Target, a GIY-YIG domain-containing protein from the Microgenomates group: MPFFIYILRTSSNTLYVGQTNNLEKRLKEHRKSSLKSAKYLRYFSSFALVYSEKYQTRKEAVTREIQLKSWTKAKKEALVNSKSTLSNQKAPRGK

Starting minibinder, 84 residues: QNFSEKELKIIFLAIKTALKNDDKKSLKKLKKIAKKFSEKEYEIMYIFGHKYLKNDPDLYFGFFDFMQFAQEEAEEEAEAEAQQ

Co-folded model of the target and the binder:
């Protein structure tokens, strides 16, 4: 029943947004560069999961995926950074 | 940046046709147009992709790849200008 949106960071430091009902299986498909994987991700030597959200329905997850795909990289980075910080602090750098 | 939804649908169908036919010349021209889309116009195009291409995986992924590359190129160009 759960549906996920997820964000992958590529080896070229770009962000890919996807949607699935089985995150582990989908990531496996992407890592194997199978015919089921997104063609965009095949251009990169590696990628890592940096963000995900869980939803009760496919419609909700698809709506969020569309929104996130439409965002600039800067907005996607802000979302990833605000939710994935390890410490109570946040700024990963001293800049 | 001022495309109506009707005009965006025409552009969407043109991209779909160009992808289906592997028409690289048309895709090059269409990418120049897509690079100028606002955030809202990108959102509408992604809605079209989900609505009209969900049953054709090759075209679906090709469309989303095309749009993501256009968006990334536009952002890279804007970042380069901002750093001058």
């Amino acid at each position: 029943m759960p549906f996920f949106i997820y964000i992958l960071r590529t080896s070229s430091n770009t962000l890919y947004v996807g949607q699935t009902n089985n995150l582990e299986k989908r990531l496996k498909e992407h890592r194997k560069s199978s015919l089921k994987s997104a063609k965009y991700l095949r251009y990169f030597s590696s990628f890592a999961l940096v963000y995900s959200e869980k939803y009760q329905t496919r419609k909700e997850a698809v709506t969020r995926e569309i929104q996130l795909k439409s965002w600039t990289k800067a907005k996607k980075e802000a979302l990833v950074n605000s939710k994935s910080t390890l410490s109570n602090q946040k700024a990963p750098r001293g800049k | 940046q001022n495309f109506s939804e009707k005009e965006l649908k025409i552009i969407f169908l043109a991209i779909k046709t160009a992808l289906k036919n592997d028409d690289k010349k048309s895709l090059k021209k269409l990418k120049k147009i897509a690079k100028k889309f606002s955030e809202k116009e990108y959102e509408i195009m992604y809605i079209f992709g989900h609505k009209y291409l969900k049953n054709d995986p090759d075209l679906y992924f090709g469309f989303f790849d095309f749009m993501q590359f256009a968006q990334e190129e536009a952002e890279e160009e804007a970042e380069a200008e901002a750093q001058q």

Binder helix 3 lay against the target helix carrying V62, I66, K69 and S70. Binder helix 4 reached the target's T14 and L15 on a strand, and its helical Y40 and Y43. All structures and binding outcomes here were computed, and none was measured. Each mutant was built on the current lead, initially the starting design.

## Mutant 1: F69W+Q71M

Binder F69 rested on target Y40 and Y43, while Q71 hydrogen-bonded to the target backbone at K69 and S70. With these swaps, the binder was predicted to bind far less tightly. No reliable pose emerged, but methionine could not have reproduced glutamine's hydrogen bonding.

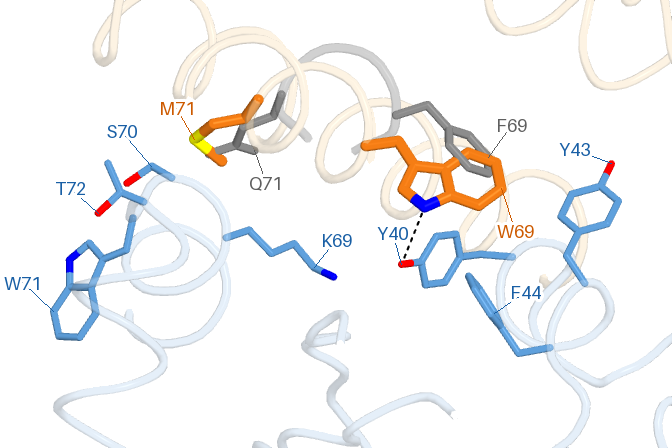
F69W+Q71M near target Y40, Y43 and S70, with old side chains gray, new ones orange and target residues blue. Throughout, dashed lines are the polar contacts of just the one model drawn; some don't hold up in repeat predictions, and the text doesn't count them.

## Mutant 2: Y42Q+Q71E

Binder Y42 touched target S70, whose backbone also bonded to binder Q71. Judged against the current lead, the modelled hold was much looser. The placement was uncertain, though glutamate's lack of a hydrogen-bond donor may have mattered.

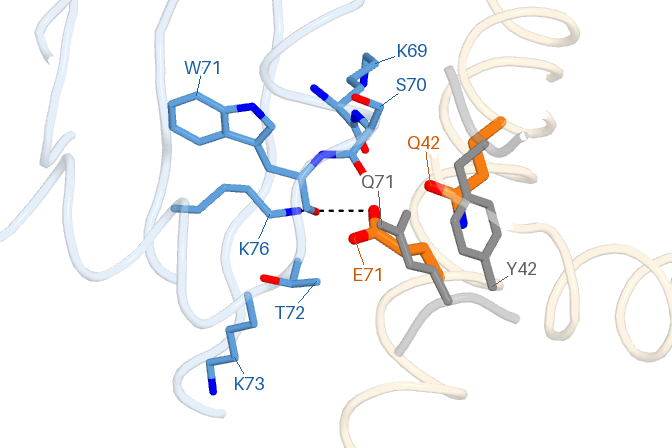
Y42Q+Q71E beside target K69, S70 and W71.

## Mutant 3: Y42R+Q68D

Binder Y42 met target S70, and Q68 contacted target Y40 and the L15 backbone. With both swaps in place, predicted binding was weaker. Without a dependable pose, the cause remained unclear.

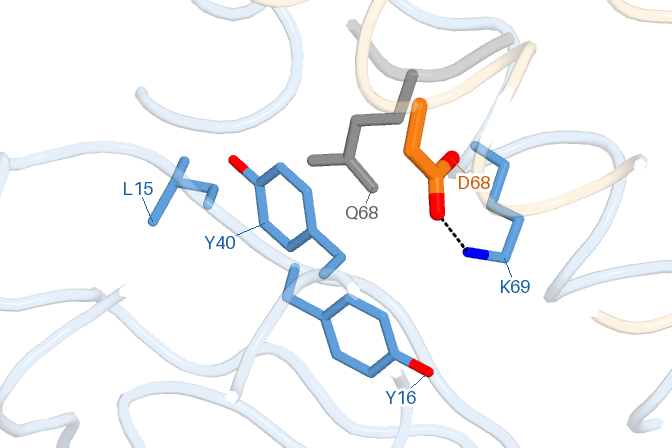
Q68D beside target L15, Y16 and Y40.

## Mutant 4: Q68F+E72M

Binder Q68 hydrogen-bonded to the target's L15 backbone, and E72 to target Y40. Computed affinity after the swaps stood below that of the current lead. Binder F68 lay against target Y16 and Y40, and M72 against Y40. Nonpolar contact apparently did not repay the lost hydrogen bonds.

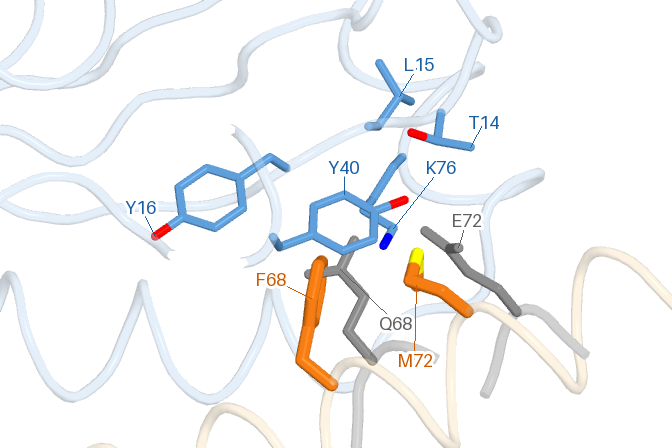
Q68F+E72M near target T14, L15, Y16 and Y40.

## Mutant 5: D65E+E75S

Binder D65 and E75 hydrogen-bonded to the target backbone at Y40 and K73, respectively. In this mutant, the predicted hold was weaker. No trustworthy pose resulted, but backbone bonds demand precise reach, and both swaps changed side-chain length.

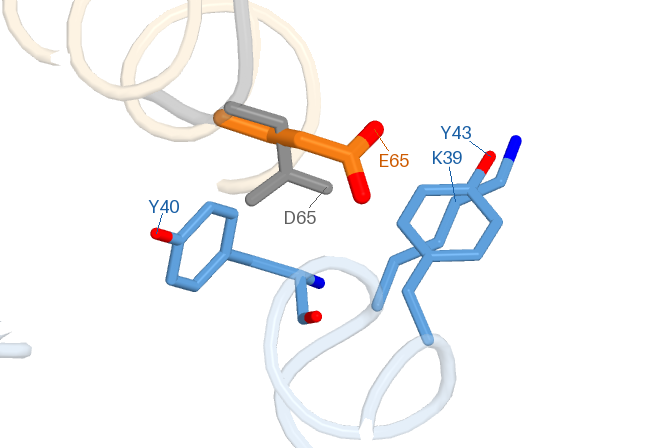
D65E beside target K39, Y40 and Y43.

## Mutant 6: F61E+E72V

Binder F61 only grazed target R26, K36 and A38, while E72 touched target T14 and bonded to Y40. The swaps were predicted to leave the binder far better able to bind, and this became the current lead.

Binder E61 formed a salt bridge with target R26, and V72 settled on target T14 and Y43. The pose shifted, bringing binder Q68 to target Y16 and the V17 backbone. Trading an underused ring for a complementary charge plausibly helped, though neither swap was tested alone.

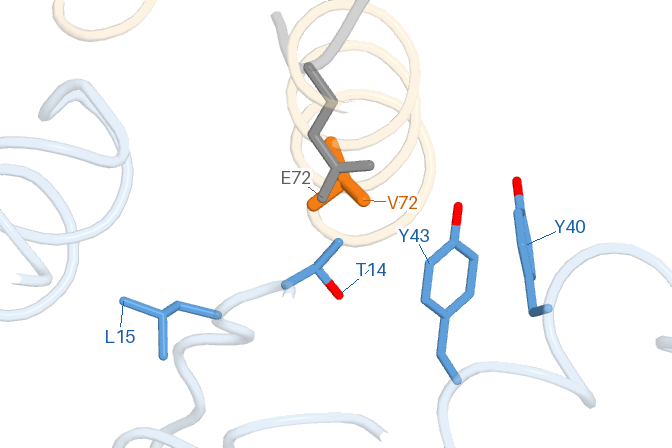
E72V among target T14, Y40 and Y43.

## Mutant 7: E61D+F69I

Binder E61 paired with target R26, and F69 nestled among target Y16, Y40, Y43 and F44. With these swaps, the binder was expected to bind much less tightly. Binder D61 made no lasting contact, and I69 kept only target Y40. Both replacements probably lacked the necessary reach.

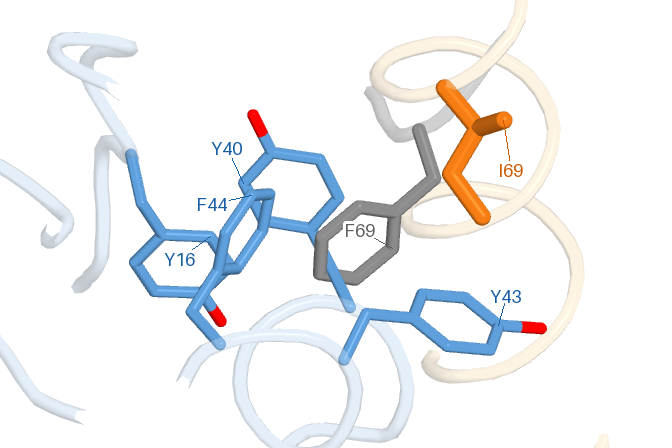
F69I near target Y16, Y40, Y43 and F44.

## Mutant 8: Q68V+V72W

Binder Q68 bonded to the target's V17 backbone, and V72 touched target T14 and Y43. Against the current lead, the computed hold was far looser. Binder W72 spread across target T14, Y40, Y43 and F44, but V68 touched only Y40, and binder E79 lost its salt bridge to target K73. Extra bulk seemingly could not replace polar anchoring.

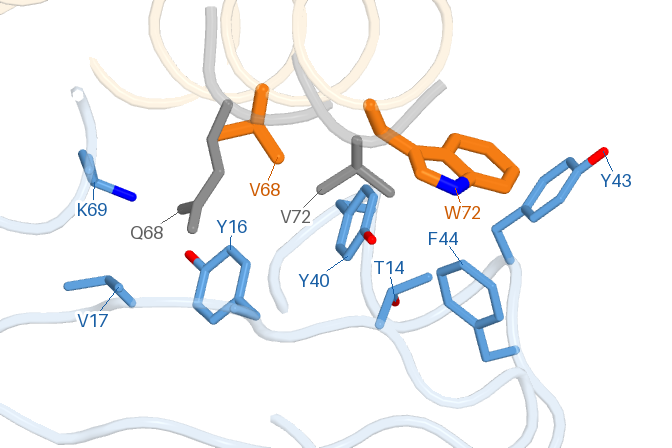
Q68V+V72W near target T14, V17, Y40 and Y43.

## Mutant 9: F64L+E76A

Binder F64 leaned on target E65 and K69, while E76 bonded to the target's S12, Y43 and R42. With the swaps in place, modelled binding was weaker. Binder L64 retained target K69, A76 had no steady partner, and the pose moved, breaking binder Q68's backbone bond. Removing the glutamate's polar network may have contributed.

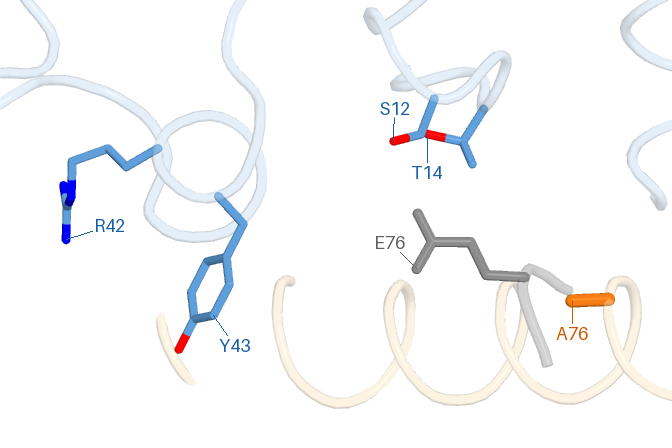
E76A near target S12, T14, R42 and Y43.

## Mutant 10: Q68M+Q71E

Both binder glutamines bonded to the target backbone, Q68 at V17 and Q71 at K69 and W71. Predicted affinity fell far below the current lead's. The pose was unreliable, but neither new side chain could donate a hydrogen bond, a plausible cause.

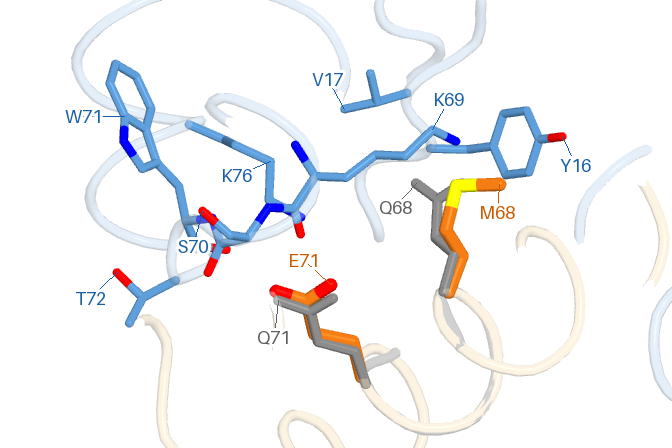
Q68M+Q71E laid onto the earlier pose, near target V17, K69 and W71.

## Mutant 11: Y42R+F64S

Binder Y42 rested on target S70, and F64 on target E65 and K69. This mutant's predicted hold was stronger, making it the current lead.

Binder R42 added a hydrogen bond to the target's S70 backbone, S64 bonded to target K69, and H50 gained a bond to target E65. This polar patch may have preferred hydrogen bonding to ring contact. Y42R had also appeared in the unsuccessful mutant 3, so its partner swap or background likely mattered.

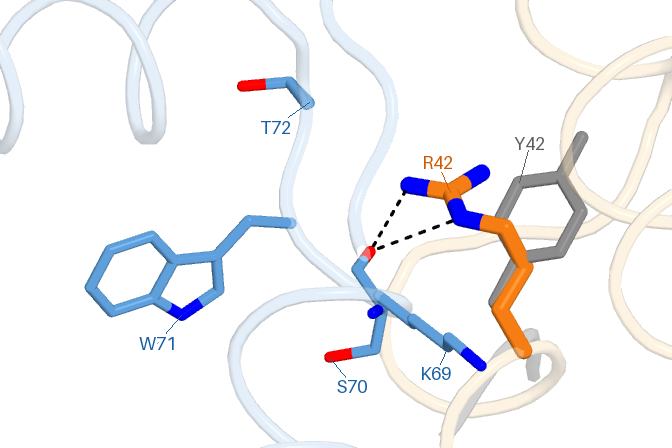
Y42R beside target K69, S70 and W71.

## Mutant 12: Y60F+S64D

Binder Y60 hydrogen-bonded to target E65 and K69, and S64 to the same lysine. The swaps were predicted to leave the binder less able to bind. Binder D64 formed a salt bridge with target K69, but F60 merely brushed target E65. Losing the hydroxyl, or placing an acid near that glutamate, may have outweighed the new charge pair.

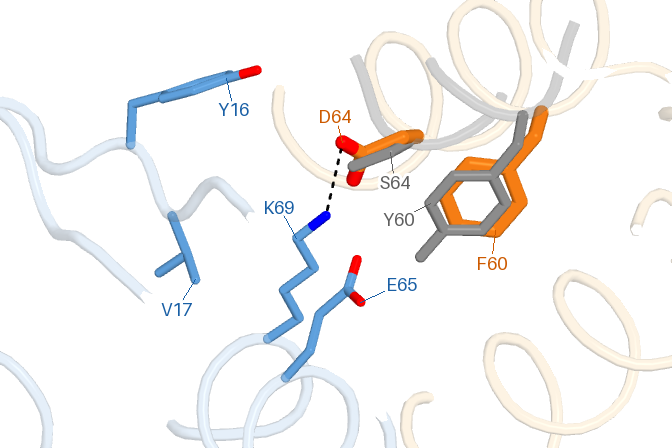
Y60F+S64D beside target E65 and K69.

## Mutant 13: F69M+V72T

Binder F69 contacted target K39, Y40 and Y43, while V72 touched only target T14. With these swaps, the binder was modelled as binding more tightly and became the current lead.

Binder M69 stayed against both tyrosines, and binder T72 kept target T14 while hydrogen-bonding to Y40. Threonine offers roughly valine's shape plus a hydroxyl, and flexible methionine may have fitted the rings well. Their separate contributions remained unknown.

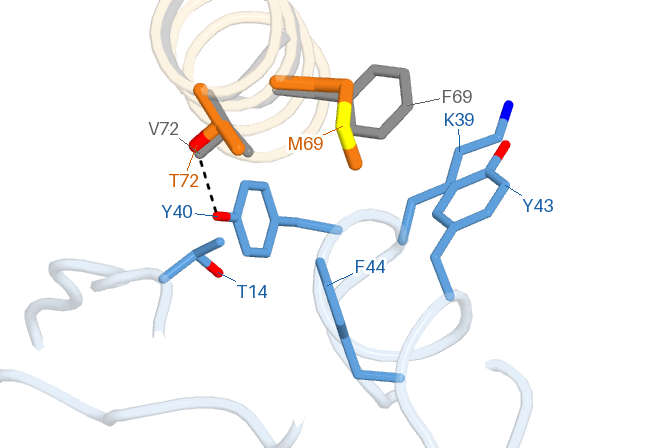
F69M+V72T among target T14, Y40 and Y43.

## Mutant 14: Y46H+D65S

Binder Y46 covered target I66 and K69, while D65 bonded to target Y16 and the K39 backbone. Compared with the current lead, the predicted hold was looser. Binder H46 kept the same neighbors, but S65 only skimmed the target, making the lost aspartate bonds the likelier explanation.

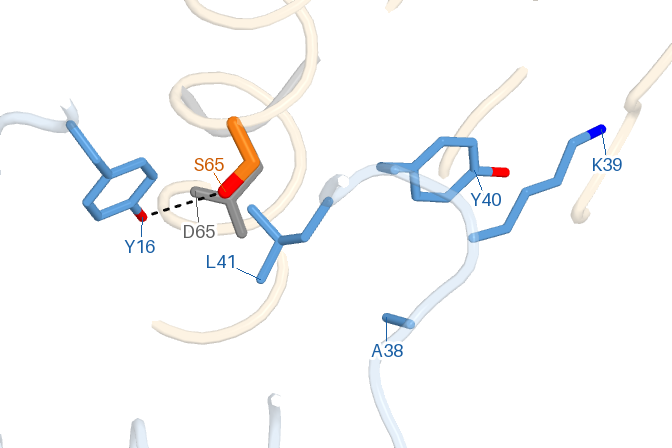
D65S near target Y16, K39 and Y40.

## Mutant 15: E43Q+H50M

Binder E43 hardly reached target I66 and S70, while H50 touched target V62 and I66 and bonded to E65. With both swaps in place, computed binding was about the same, so the current lead stayed. Binder Q43 met target S70, and M50 lay across target V62, E65 and I66. Added packing perhaps offset the lost hydrogen bond.

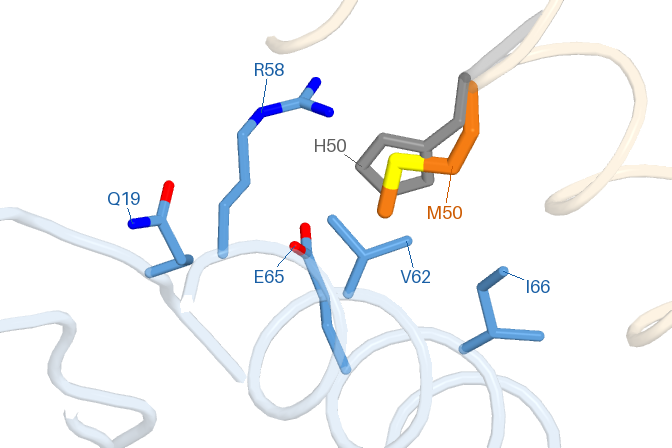
H50M beside target V62, E65 and I66.

## Mutant 16: E39D+Q68E

Binder E39 formed a salt bridge with target K75, and Q68 bonded to the target's V17 backbone. Expected affinity stood far below that of the current lead. Both interactions disappeared, although binder E68 paired with target K69. Aspartate was probably too short, and glutamate a poor substitute for the amide.

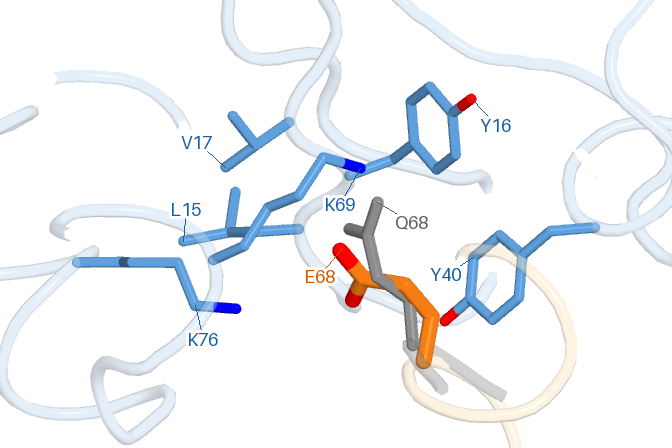
Q68E near target V17, Y40 and K69.

## Mutant 17: D65V+Q71Y

Binder D65 bonded to target Y16 and the K39 backbone, and Q71 to the target's W71 backbone. In this mutant, the modelled hold was much weaker. The binder shifted, leaving its V65 without stable contact, its Y71 against target K39, and its E39 parted from target K75. Losing polar anchors probably let it slide.

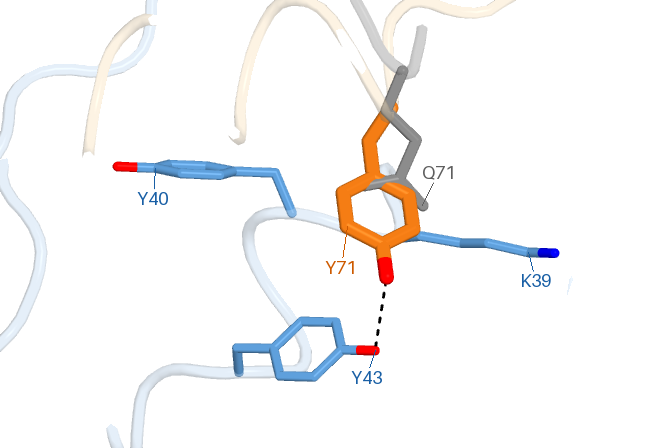
Q71Y near target K39, Y40 and Y43, with the old binder laid onto the new pose.

## What the predictions favored

The best design was mutant 13, carrying Y42R+F61E+F64S+F69M+E72T relative to the start and predicted to bind far better than it: QNFSEKELKIIFLAIKTALKNDDKKSLKKLKKIAKKFSEKEREIMYIFGHKYLKNDPDLYEGFSDFMQMAQTEAEEEAEAEAQQ

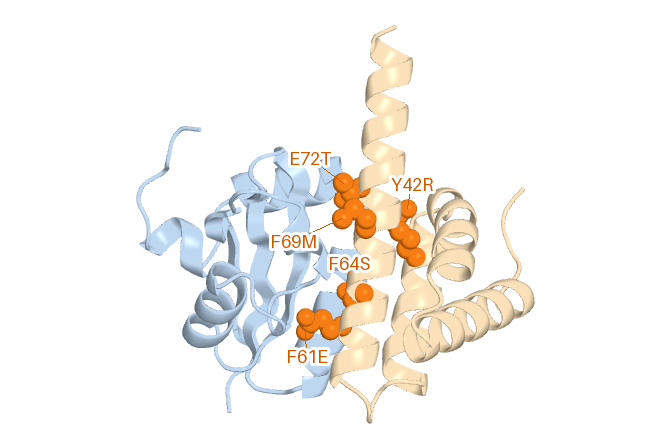
The final complex, with the target pale blue, the binder pale orange and side chains differing from the start as orange spheres.

The predictions favored polar binder side chains that reached the target's backbone: aspartate at 65 and glutamines at 68 and 71, supported by R42 and E75. Every mutant altering binder D65, Q68 or Q71 fared worse, although swaps always came in pairs. Glutamates at binder 39 and 61 suited target K75 and R26.

Around target Y40, the favored binder pair was a flexible methionine at 69 and a small threonine at 72. Hydroxyls on binder Y60 and S64 served target E65 and K69. Binder Y46, I47 and H50 covered target I66, with methionine apparently tolerated at 50.

The changes to avoid, by these predictions, were shortening the salt-bridging glutamates, turning the backbone-binding glutamines into acids, and giving up their hydrogen bonds for hydrophobic contact.